# Fitting an antibody to the helices of a bacterial transposase

A protein surface that mixes charged and nonpolar side chains poses an awkward problem. Its partner must cover the greasy patches without stranding nearby charges away from water. The target here, a bacterial IS200/IS605 family transposase, offered such a surface on several helices and a connecting loop, and the binder was an antibody Fv. All structures and outcomes below came from a structural model, and however plausible, these predictions have not been checked by experiment.

Target sequence: MPHTYSNLLTHIVFSTKERRHLLTKEINSELYAYLGGLVKELNGKPVSINGVSDHVHMLIILPPTVNISDAMRFVKTNSSKWVSKRFGVPFAWQTGYGAFSVSRSQADTVAVYIERQEQQHQRFDFRNEFLLLLRKYEVEFDERFLWT

Starting antibody: VH: QVQLVQSGAEVKKPGSSVKVSCKASGGTISNAFVSWVRQAPGQGLEWMGWIIPKYRVENYAQKFQGRVIITADESSNTAYMELNSLKSEDTAVYYCAKSKNFDEGDPFSIGDMYLLIWGQGTMVTVSS VL: DIVLTQTPLSLPVSLGDQASISCRSSQSLLDGDGDNLLHWYLQKPGQSPKLLIYKASNRDSGVPDRFSGSGSGTDFTLKISRVEAEDLGVYFCSQDYGSQPITFGAGTKLELK

Computed backbone of the complex, before any changes:
């Protein structure tokens, strides 16, 4: 065993290209399991994966040997190709993602939030959700460039 | 009990701006939706936008996008609505209204949006 | 935008009458928790609106028992079992379902014959 001991729990959010409503329920019924499989190929652990028609949330644990940027490149590239081939549609993710650290004590709360994405977005769109996350996690950003 | 008290009536010329204040007492506005709703004379209610003051997240009706700015000052427990480039059709009573406060213990608690408490309204007259 | 259609737009009554006001939504307002996100407000003459009924059927604190709300999905009704003089004014339905904007019905004016 390596001498490194870690539990790096990360809440990740990413959207379809231009926030288009491309993810049908048919696509999403298979997509989350596929994304979970990609995380496992990185020797990570998928804790919760869910979303709606224009974005996806993942709560994952990555090994300390895999950085978030490499993980997300792998996950987005392979899932984009898979959606296009499996469902015969043009598909792309938006460049970029949000990544927010999650304490072990908040893990269950975040997992429930991710599980309830359809209910969440009956009252709250993705733009406002992402701004809320950035503000709650005190991530600095320039509103002029946020959606470019 | 929570009360919302708005600033007084204003008379404005076309092309100018107005800023209406909405001060809360008996409770905080920080963790709630604070909405602005207007009513032209003899007309119905028209939602303009809301803010969540604690997080400074706002949403505007598309009709007002680019002309309305909704802000809040948590230290004075006051919300504001500024409407720019006024036209005669902007003559209306402007209401602030507040939702129920969110649960403070849950960082993902976004509560109900229905308008529980209303201010008394502010008449804004735009005349040429 | 979700369109709310109220009928009638004007409802003349005598005191003591039962009154019934309809609100129809262009799409379902039933959320995943089983709540109908349709609310009723009363605006008495010269006053700001006040909440009467939230989530289709729940009376706000202090609202008399003669007010009741019902319905689900797209069709909603507000009933007043016996109209009193203090009930006169304009009734608005409102929805806050969906990611965009809060909308109101055009209003129903409850007035004496």
């Amino acid at each position: 065993m390596p001498h490194t001991y870690s539990n790096l729990l990360t809440h990740i959010v990413f959207s379809t290209k231009e926030r288009r409503h491309l993810l049908t329920k048919e696509i999403n019924s298979e997509l989350y399991a596929y994304l979970g499989g990609l995380v496992k190929e990185l020797n990570g652990k998928p804790v919760s994966i869910n979303g709606v028609s224009d974005h996806v949330h993942m709560l994952i644990i990555l090994p300390p040997t895999v950085n978030i940027s490499d993980a997300m490149r792998f996950v987005k590239t392979n899932s984009s190709k898979w959606v296009s081939k499996r469902f015969g549609v043009p598909f792309a993710w938006q460049t970029g993602y949000g990544a927010f650290s999650v304490s072990r004590s908040q893990a269950d709360t975040v997992a429930v939030y991710i599980e309830r994405q359809e209910q969440q977005h009956q009252r709250f769109d993705f733009r406002n959700e992402f701004l809320l996350l950035l503000r709650k996690y005190e991530v600095e950003f320039d509103e002029r460039f946020l959606w470019t | 009990q929570v009360q919302l008290v708005q600033s007084g009536a204003e008379v404005k010329k076309p092309g100018s701006s107005v800023k209406v204040s909405c001060k809360a007492s008996g409770g905080t506005i920080s963790n709630a939706f604070v909405s602005w709703v207007r009513q032209a004379p003899g007309q119905g209610l028209e939602w303009m936008g809301w803010i969540i003051p604690k997080y400074r997240v706002e949403n505007y009706a598309q009709k007002f996008q680019g002309r309305v700015i909704i802000t809040a000052d948590e230290s004075s427990n006051t919300a504001y609505m500024e409407l720019n480039s006024l036209k005669s059709e902007d003559t209306a009573v402007y209401y602030c209204a507040k939702s129920k406060n969110f649960d403070e213990g849950d960082p993902f608690s976004i509560g109900d949006m229905y308008l529980l408490i209303w201010g008394q309204g502010t008449m804004v007259t735009v005349s040429s | 935008d979700i369109v709310l259609t109220q009928t009638p737009l004007s409802l003349p009554v005598s005191l003591g009458d039962q009154a019934s006001i309809s609100c129809r939504s262009s799409q379902s307002l039933l959320d995943g928790d089983g709540d109908n996100l349709l609310h009723w407000y009363l605006q008495k003459p010269g006053q700001s609106p006040k909440l009467l009924i939230y989530k289709a059927s729940n009376r706000d604190s202090g609202v008399p028992d003669r007010f009741s709300g019902s319905g689900s999905g797209t069709d909603f009704t507000l009933k007043i079992s016996r109209v009193e003089a203090e009930d006169l004014g304009v009734y608005f339905c409102s929805q806050d379902y969906g990611s965009q904007p809060i909308t109101f019905g055009a209003g129903t004016k409850l007035e004496l014959k």

Residues are numbered sequentially along each chain, without an antibody numbering scheme. Each candidate was made from the running best, initially the starting antibody, and compared with it.

## The CDR-H2 edge

The first candidate, heavy-chain R56K/G111V, weakened the modelled interaction. R56 in CDR-H2 had only grazed target R135, as G111 in CDR-H3 had grazed target R123. The candidate had no reliable pose, and such faint contacts did not explain the loss, although a branched valine may have strained a loop shaped around glycine.

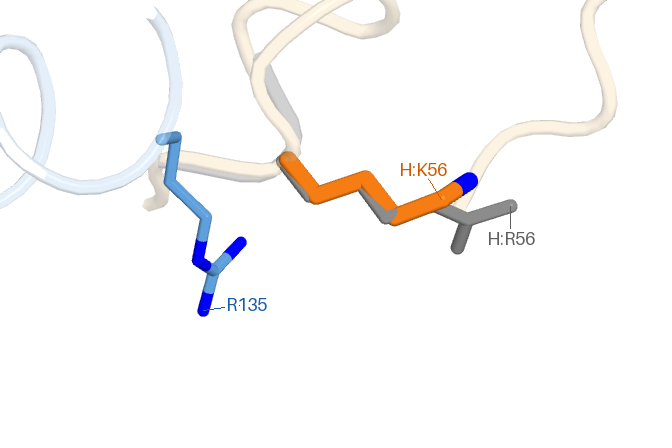
Heavy-chain R56K near target R135, with the old side chain in gray, the new one in orange and target residues in blue. Throughout, dashed lines are the polar contacts of just the one model drawn; the text follows the consensus of the predictions, so the two can differ.

Heavy-chain Y55A with light-chain Y97F also gave a weaker modelled interaction. Y55 had rested on target L132 and K136, and Y97 in CDR-L3 on target Q122. No dependable pose emerged. Alanine removed an entire ring and phenylalanine only a hydroxyl, making lost packing at position 55 a plausible but unproven cause.

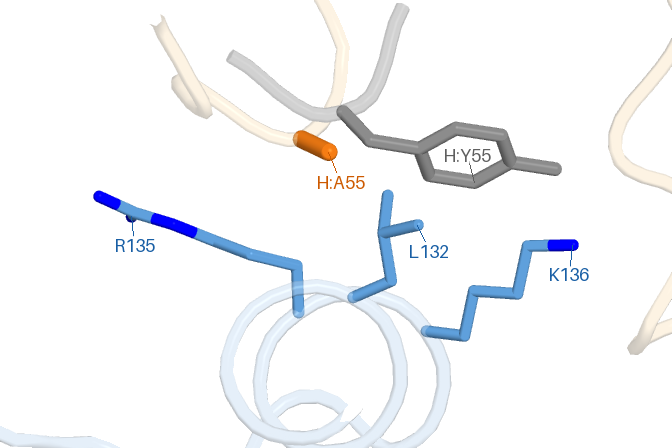
Heavy-chain Y55A beside target L132, R135 and K136.

## The light-chain loops and the target's arginines

Combining heavy-chain D112N with light-chain D33S/Y97E weakened the modelled interaction. D112 had formed a salt bridge with target R123, and D33 in CDR-L1 with target R116. Neutral replacements could not preserve this charge pairing, while glutamate removed the ring lying against target Q122. With the pose uncertain, these costs could not be separated.

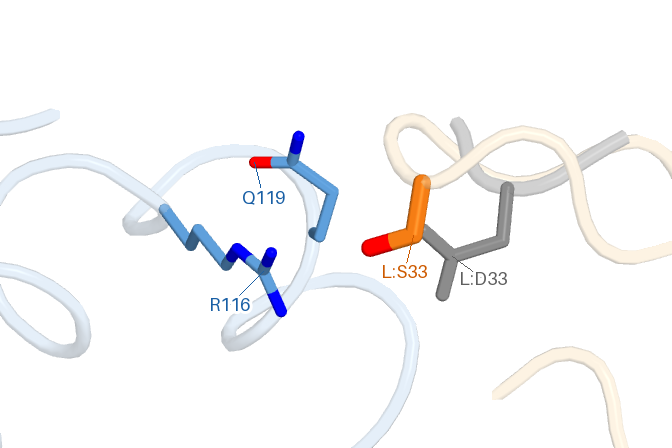
Light-chain D33S near target R116 and Q119.

Light-chain G32Y/G98V left the modelled interaction about as strong as before. Both glycines had hydrogen-bonded to target Q122 through their backbones. Y32 instead lay against target R116 and Q119, while V98 scarcely reached Q122. Light-chain S99 gained contacts with target R123, but light-chain D31 lost its salt bridge there. Gains and losses apparently cancelled, and the edits were not kept.

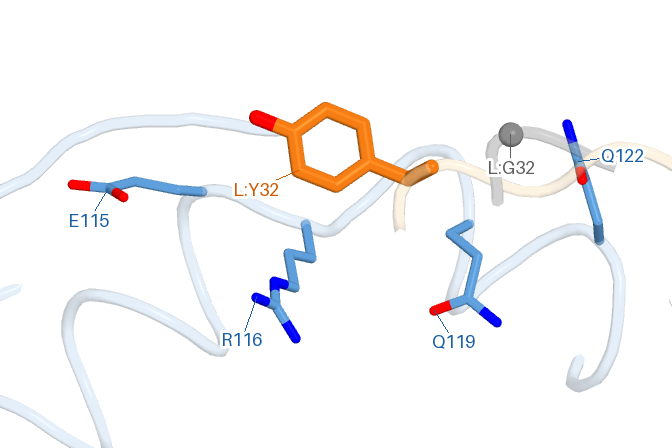
Light-chain G32Y among target E115, R116, Q119 and Q122.

With light-chain L37E/S99N, the modelled interaction became weaker and the starting antibody remained the running best. L37 had lain against target R123, and S99 against target D125. Glutamate might seem a natural partner for arginine, but arginine also has a hydrocarbon stem that leucine can cover. Losing that cover may have mattered, though the model could not place this candidate with confidence.

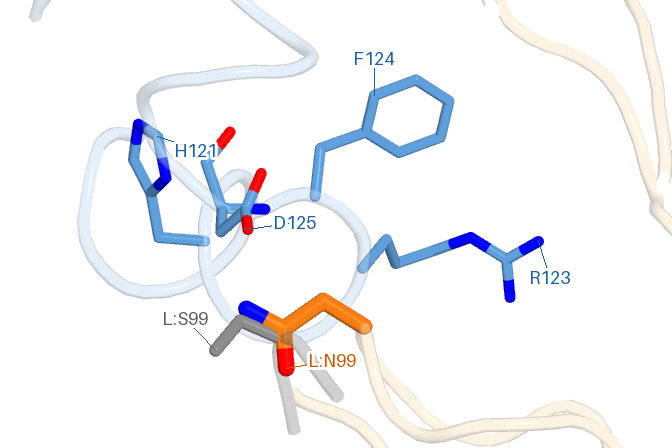
Light-chain S99N near target H121, R123, F124 and D125.

## The CDR-H3 tip and CDR-L1

Heavy-chain P107F with light-chain D31Q strengthened the modelled interaction and became the running best. F107 retained proline's backbone hydrogen bond to target K136 and added packing against K136 and Y137, whose long stem and ring suit an aromatic neighbour. Q31 exchanged the salt bridge to target R123 for packing on Q122 and R123. Elsewhere, heavy-chain M113 reached target F124, while heavy-chain I110 left target L132 and light-chain D33 lost its bridge to target R116. The added packing probably outweighed the lost charge pairs, but neither edit was tested alone.

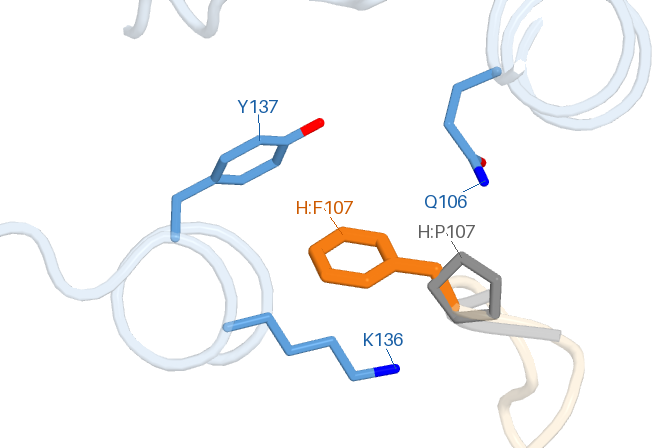
Heavy-chain P107F beside target Q106, K136 and Y137.

The modelled interaction weakened sharply with heavy-chain V57H and light-chain Q31N. V57 had nestled against target L131 and L132, a nonpolar patch likely to suit valine better than a larger, polar histidine. Asparagine also shortened the side chain that had reached target Q122 and R123. No convincing pose remained to distinguish these explanations.

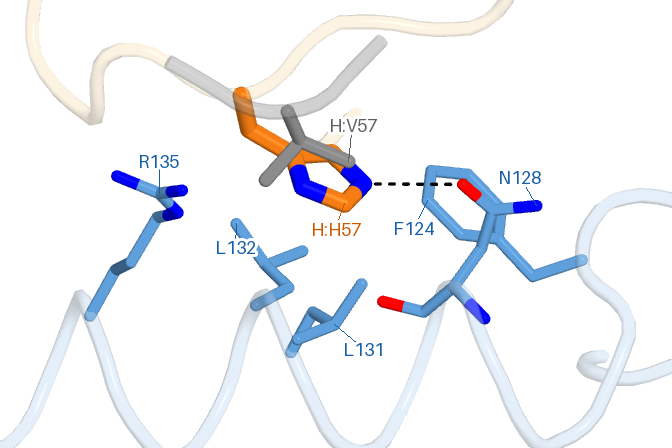
Heavy-chain V57H among target F124, N128, L131, L132 and R135.

Light-chain G32S/Y97F made the modelled interaction stronger, and both edits were carried forward. S32 kept the backbone hydrogen bond to target Q122 and added another through its hydroxyl. F97 gave up the hydrogen bond that tyrosine had made to Q122 in the running best, retaining only a light touch. Serine may thus have taken over as that glutamine's polar partner. Heavy-chain Y55 also gained a backbone hydrogen bond to target R135.

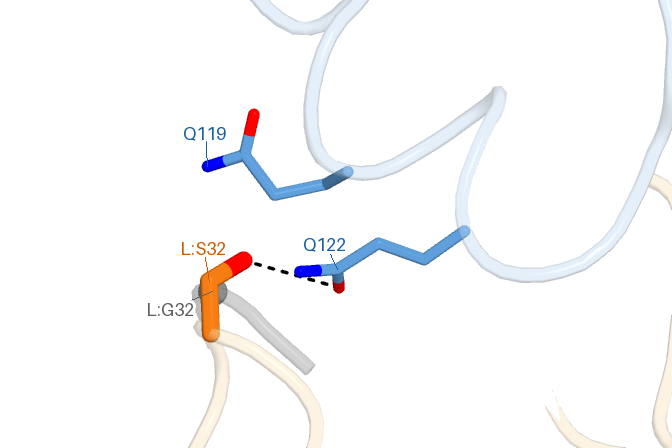
Light-chain G32S beside target Q119 and Q122.

## The heavy-chain loops against the helices

Heavy-chain Y55F/F108V/I110P produced a much weaker modelled interaction. F55 preserved tyrosine's contacts, but CDR-H3 changed substantially. F108 had fitted against target T109, V110, Y113 and L133, whereas the smaller valine merely brushed K136. P110 still touched target F124 and reached L132, but lost the backbone hydrogen bond to R123. F107 shifted onto target H11, V110 and Y113, evidently without compensating. The missing ring at 108 was a likely cause, though proline's rigid backbone could have contributed.

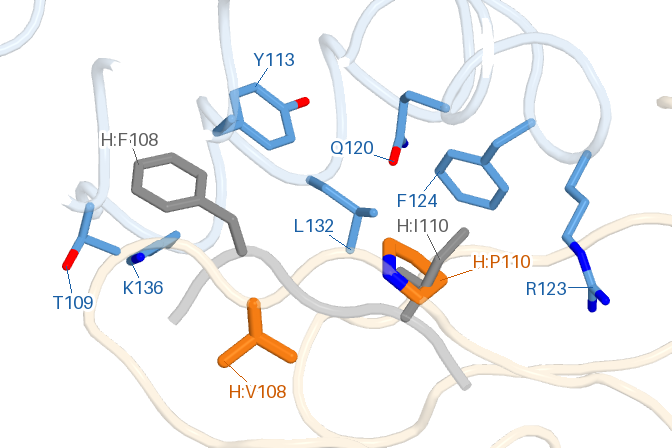
Heavy-chain F108V/I110P near target T109, Y113, Q120, R123, F124, L132 and K136.

Heavy-chain E58M/I110V made no appreciable difference to the modelled interaction and was set aside. M58 lost glutamate's backbone hydrogen bond to target R127 and only skimmed R127 and N128. V110 lost the backbone bond to target R123 but still covered F124, as a slightly smaller branched side chain could. Neither bond appeared essential here.

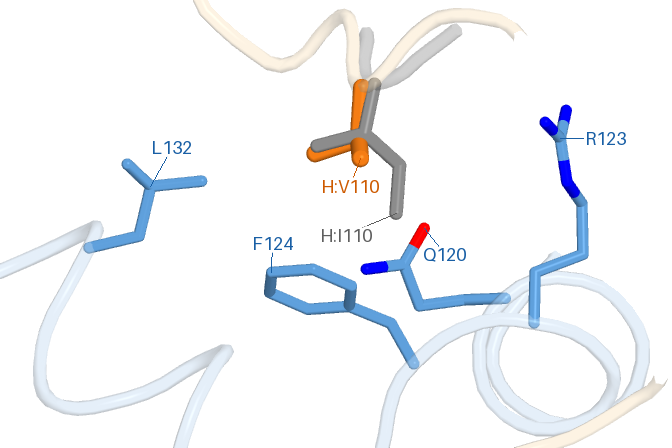
Heavy-chain I110V near target Q120, R123, F124 and L132.

In the next candidate, heavy-chain E58M/N101D, the modelled interaction weakened. M58 again lost the bond to target R127, and position 101 in CDR-H3 made no lasting target contact before or after. However, F108 withdrew from target T109 and V110, F107 moved onto H11 and V110, and I110 lost its bond to R123. Although R56 gained packing on target R135, the pattern suggested a costly, indirect rearrangement of CDR-H3.

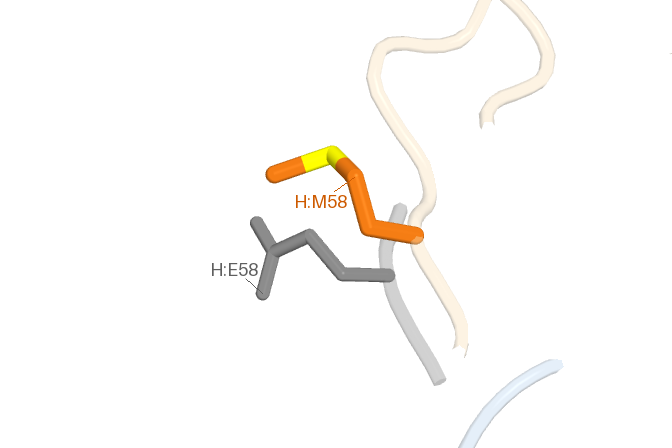
Heavy-chain E58M, with no target residue close enough to be drawn.

Heavy-chain Y55Q/F108M likewise weakened the modelled interaction. Q55 kept contact with target L132 but lost R135 and K136. M108 retained target Y113 and L133 and reached E129 and L132, yet abandoned T109 and V110. F107 moved onto that vacated surface and lost its hydrogen bond to target K136. Flexible side chains seemed poor substitutes for broad, rigid rings, though the two edits could not be judged separately.

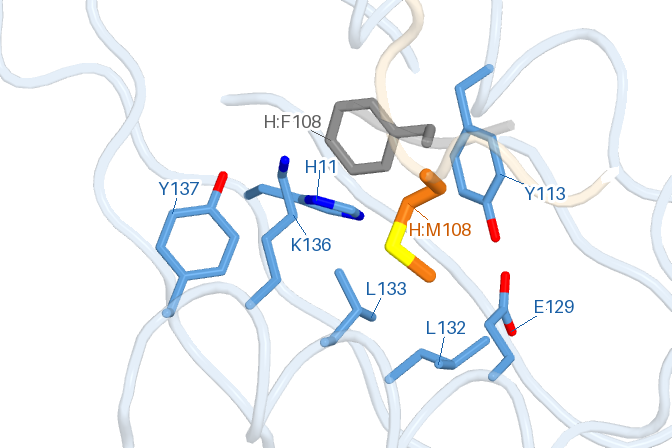
Heavy-chain F108M among target H11, Y113, E129, L132, L133, K136 and Y137.

## Around target R123 and F124

Heavy-chain M113L with light-chain Q31D/S99Y gave a stronger modelled interaction and became the running best. Restoring D31 recovered the salt bridge to target R123. Y99 left serine's contact with target D125 to lie against R123 and F124, both good partners for an aromatic ring. L113 lost methionine's faint contacts with that pair.

The changes spread further. Light-chain D33 regained target R116, light-chain S32 packed against target Q119, and heavy-chain N59 hydrogen-bonded to target N128. Heavy-chain F33 and W50 released target F124, and V57 released N128. Restored charge pairing and the new ring plausibly helped together.

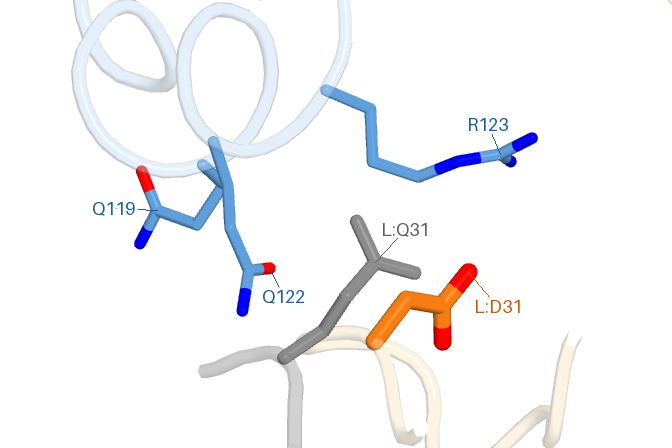
Light-chain Q31D beside target Q119, Q122 and R123.

A weaker modelled interaction followed heavy-chain I29L/G105N/I110V. Positions 29 in CDR-H1 and 105 in CDR-H3 had no steady target contact in either form, and V110 still touched target F124. Heavy-chain F33 and W50 returned to F124, but light-chain D31 lost packing on target R123, D96 its backbone bond to R123, and S32 its packing on Q119. Altered loop shapes may have shifted the fit, since the edited residues' own contacts offered no explanation.

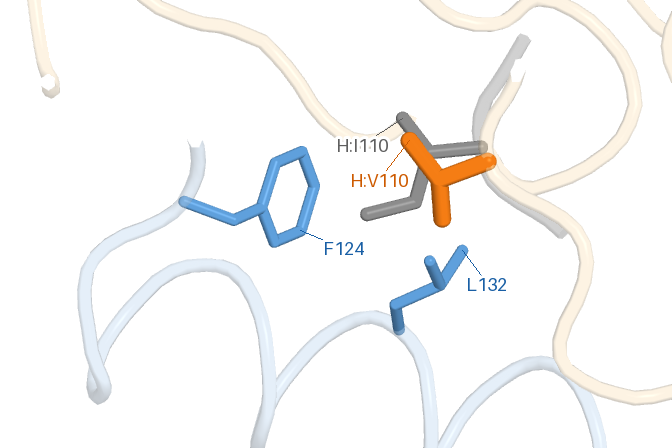
Heavy-chain I110V near target F124 and L132.

Heavy-chain N101D/I110V left the modelled interaction essentially unchanged and was not retained. D101 stayed clear of the target, and V110 covered target F124 as isoleucine had. Valine therefore seemed tolerable, which pointed toward I29L or G105N as the trouble in the preceding candidate.

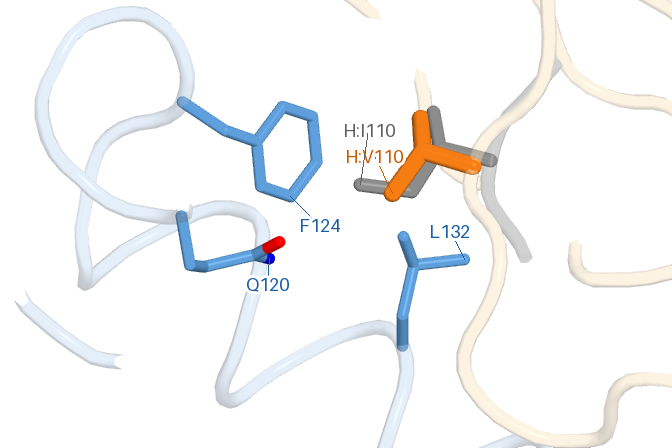
Heavy-chain I110V beside target Q120, F124 and L132.

Heavy-chain V57E with light-chain D31R greatly weakened the modelled interaction. Glutamate put a charge where valine had met target L131 and L132, and arginine replaced the acidic partner of target R123 with a like charge. Either mismatch could have been costly, and the model found no trustworthy pose.

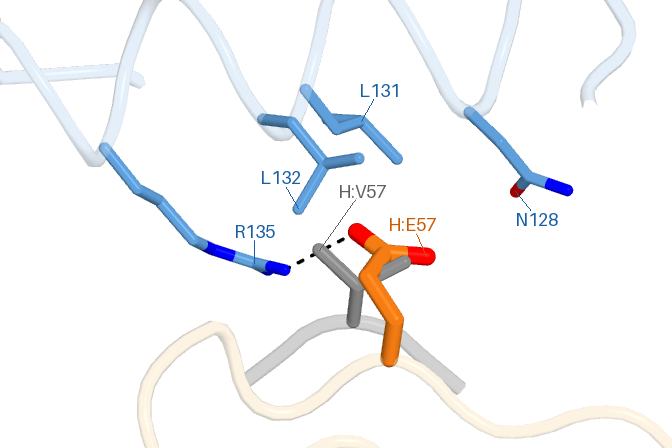
Heavy-chain V57E near target N128, L131, L132 and R135.

With heavy-chain N59Q and light-chain Y99M, the modelled interaction was far weaker. The longer Q59 lost the hydrogen bond to target N128 and only grazed R123. M99 spread along target H121 through D125 and formed a backbone hydrogen bond with Q122. In this altered pose, however, heavy-chain V57 lost target L131 and light-chain D31 lost its packing and salt bridge with target R123. Wider contact at one position apparently could not repay those losses.

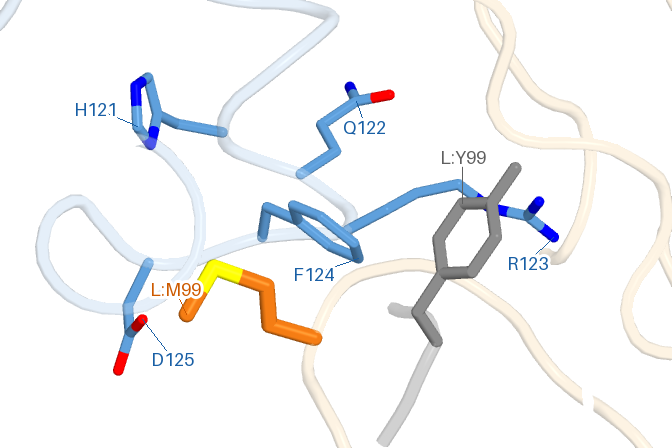
Light-chain Y99M near target H121, Q122, R123, F124 and D125, with the old binder laid onto the new pose.

## What this target wants from a binder

The best design overall carried heavy-chain P107F/M113L and light-chain G32S/Y97F/S99Y, with light-chain D31 back in its original form. Its modelled interaction was far stronger than that of the starting antibody, and its interface was predicted with confidence.

Final antibody: VH: QVQLVQSGAEVKKPGSSVKVSCKASGGTISNAFVSWVRQAPGQGLEWMGWIIPKYRVENYAQKFQGRVIITADESSNTAYMELNSLKSEDTAVYYCAKSKNFDEGDFFSIGDLYLLIWGQGTMVTVSS VL: DIVLTQTPLSLPVSLGDQASISCRSSQSLLDSDGDNLLHWYLQKPGQSPKLLIYKASNRDSGVPDRFSGSGSGTDFTLKISRVEAEDLGVYFCSQDFGYQPITFGAGTKLELK

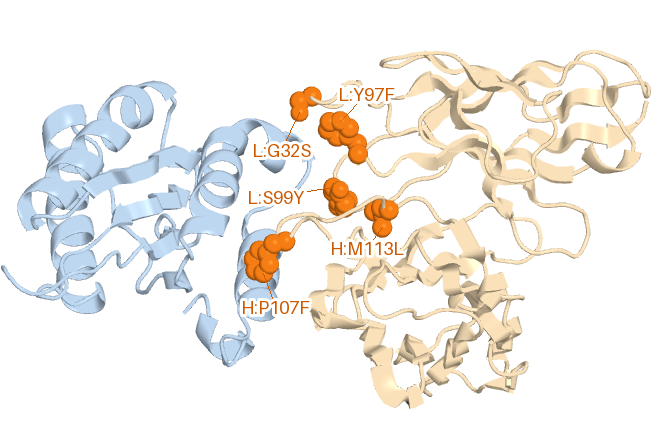
The whole final complex, with the target in pale blue, the binder in pale orange and side chains that differ from the start as orange spheres.

On the heavy chain, the predictions favored aromatic rings at 108 against target T109, V110, Y113 and L133, at 107 against K136 and Y137, and at 55 against L132, R135 and K136. They also favored a compact nonpolar residue at 57 for target L131 and L132, a short amide at 59 for N128, and isoleucine or valine at 110 for F124.

On the light chain, they favored surrounding target R123 with both charge and packing: aspartates at 31 and 96, leucine at 37, and rings at 97 and 99. Neutral glutamine was workable at 31. A small hydrogen-bonding side chain at 32 suited target Q122, and aspartate at 33 complemented target R116.

Because the edits came in groups, these preferences remain inferences. The predictions argued against replacing the heavy-chain rings with small or flexible side chains, putting polar or charged groups at heavy-chain 57, and facing target R123 with a positive charge. They also favored caution with loop residues that never touched the target, since editing them could disturb the contacts that did.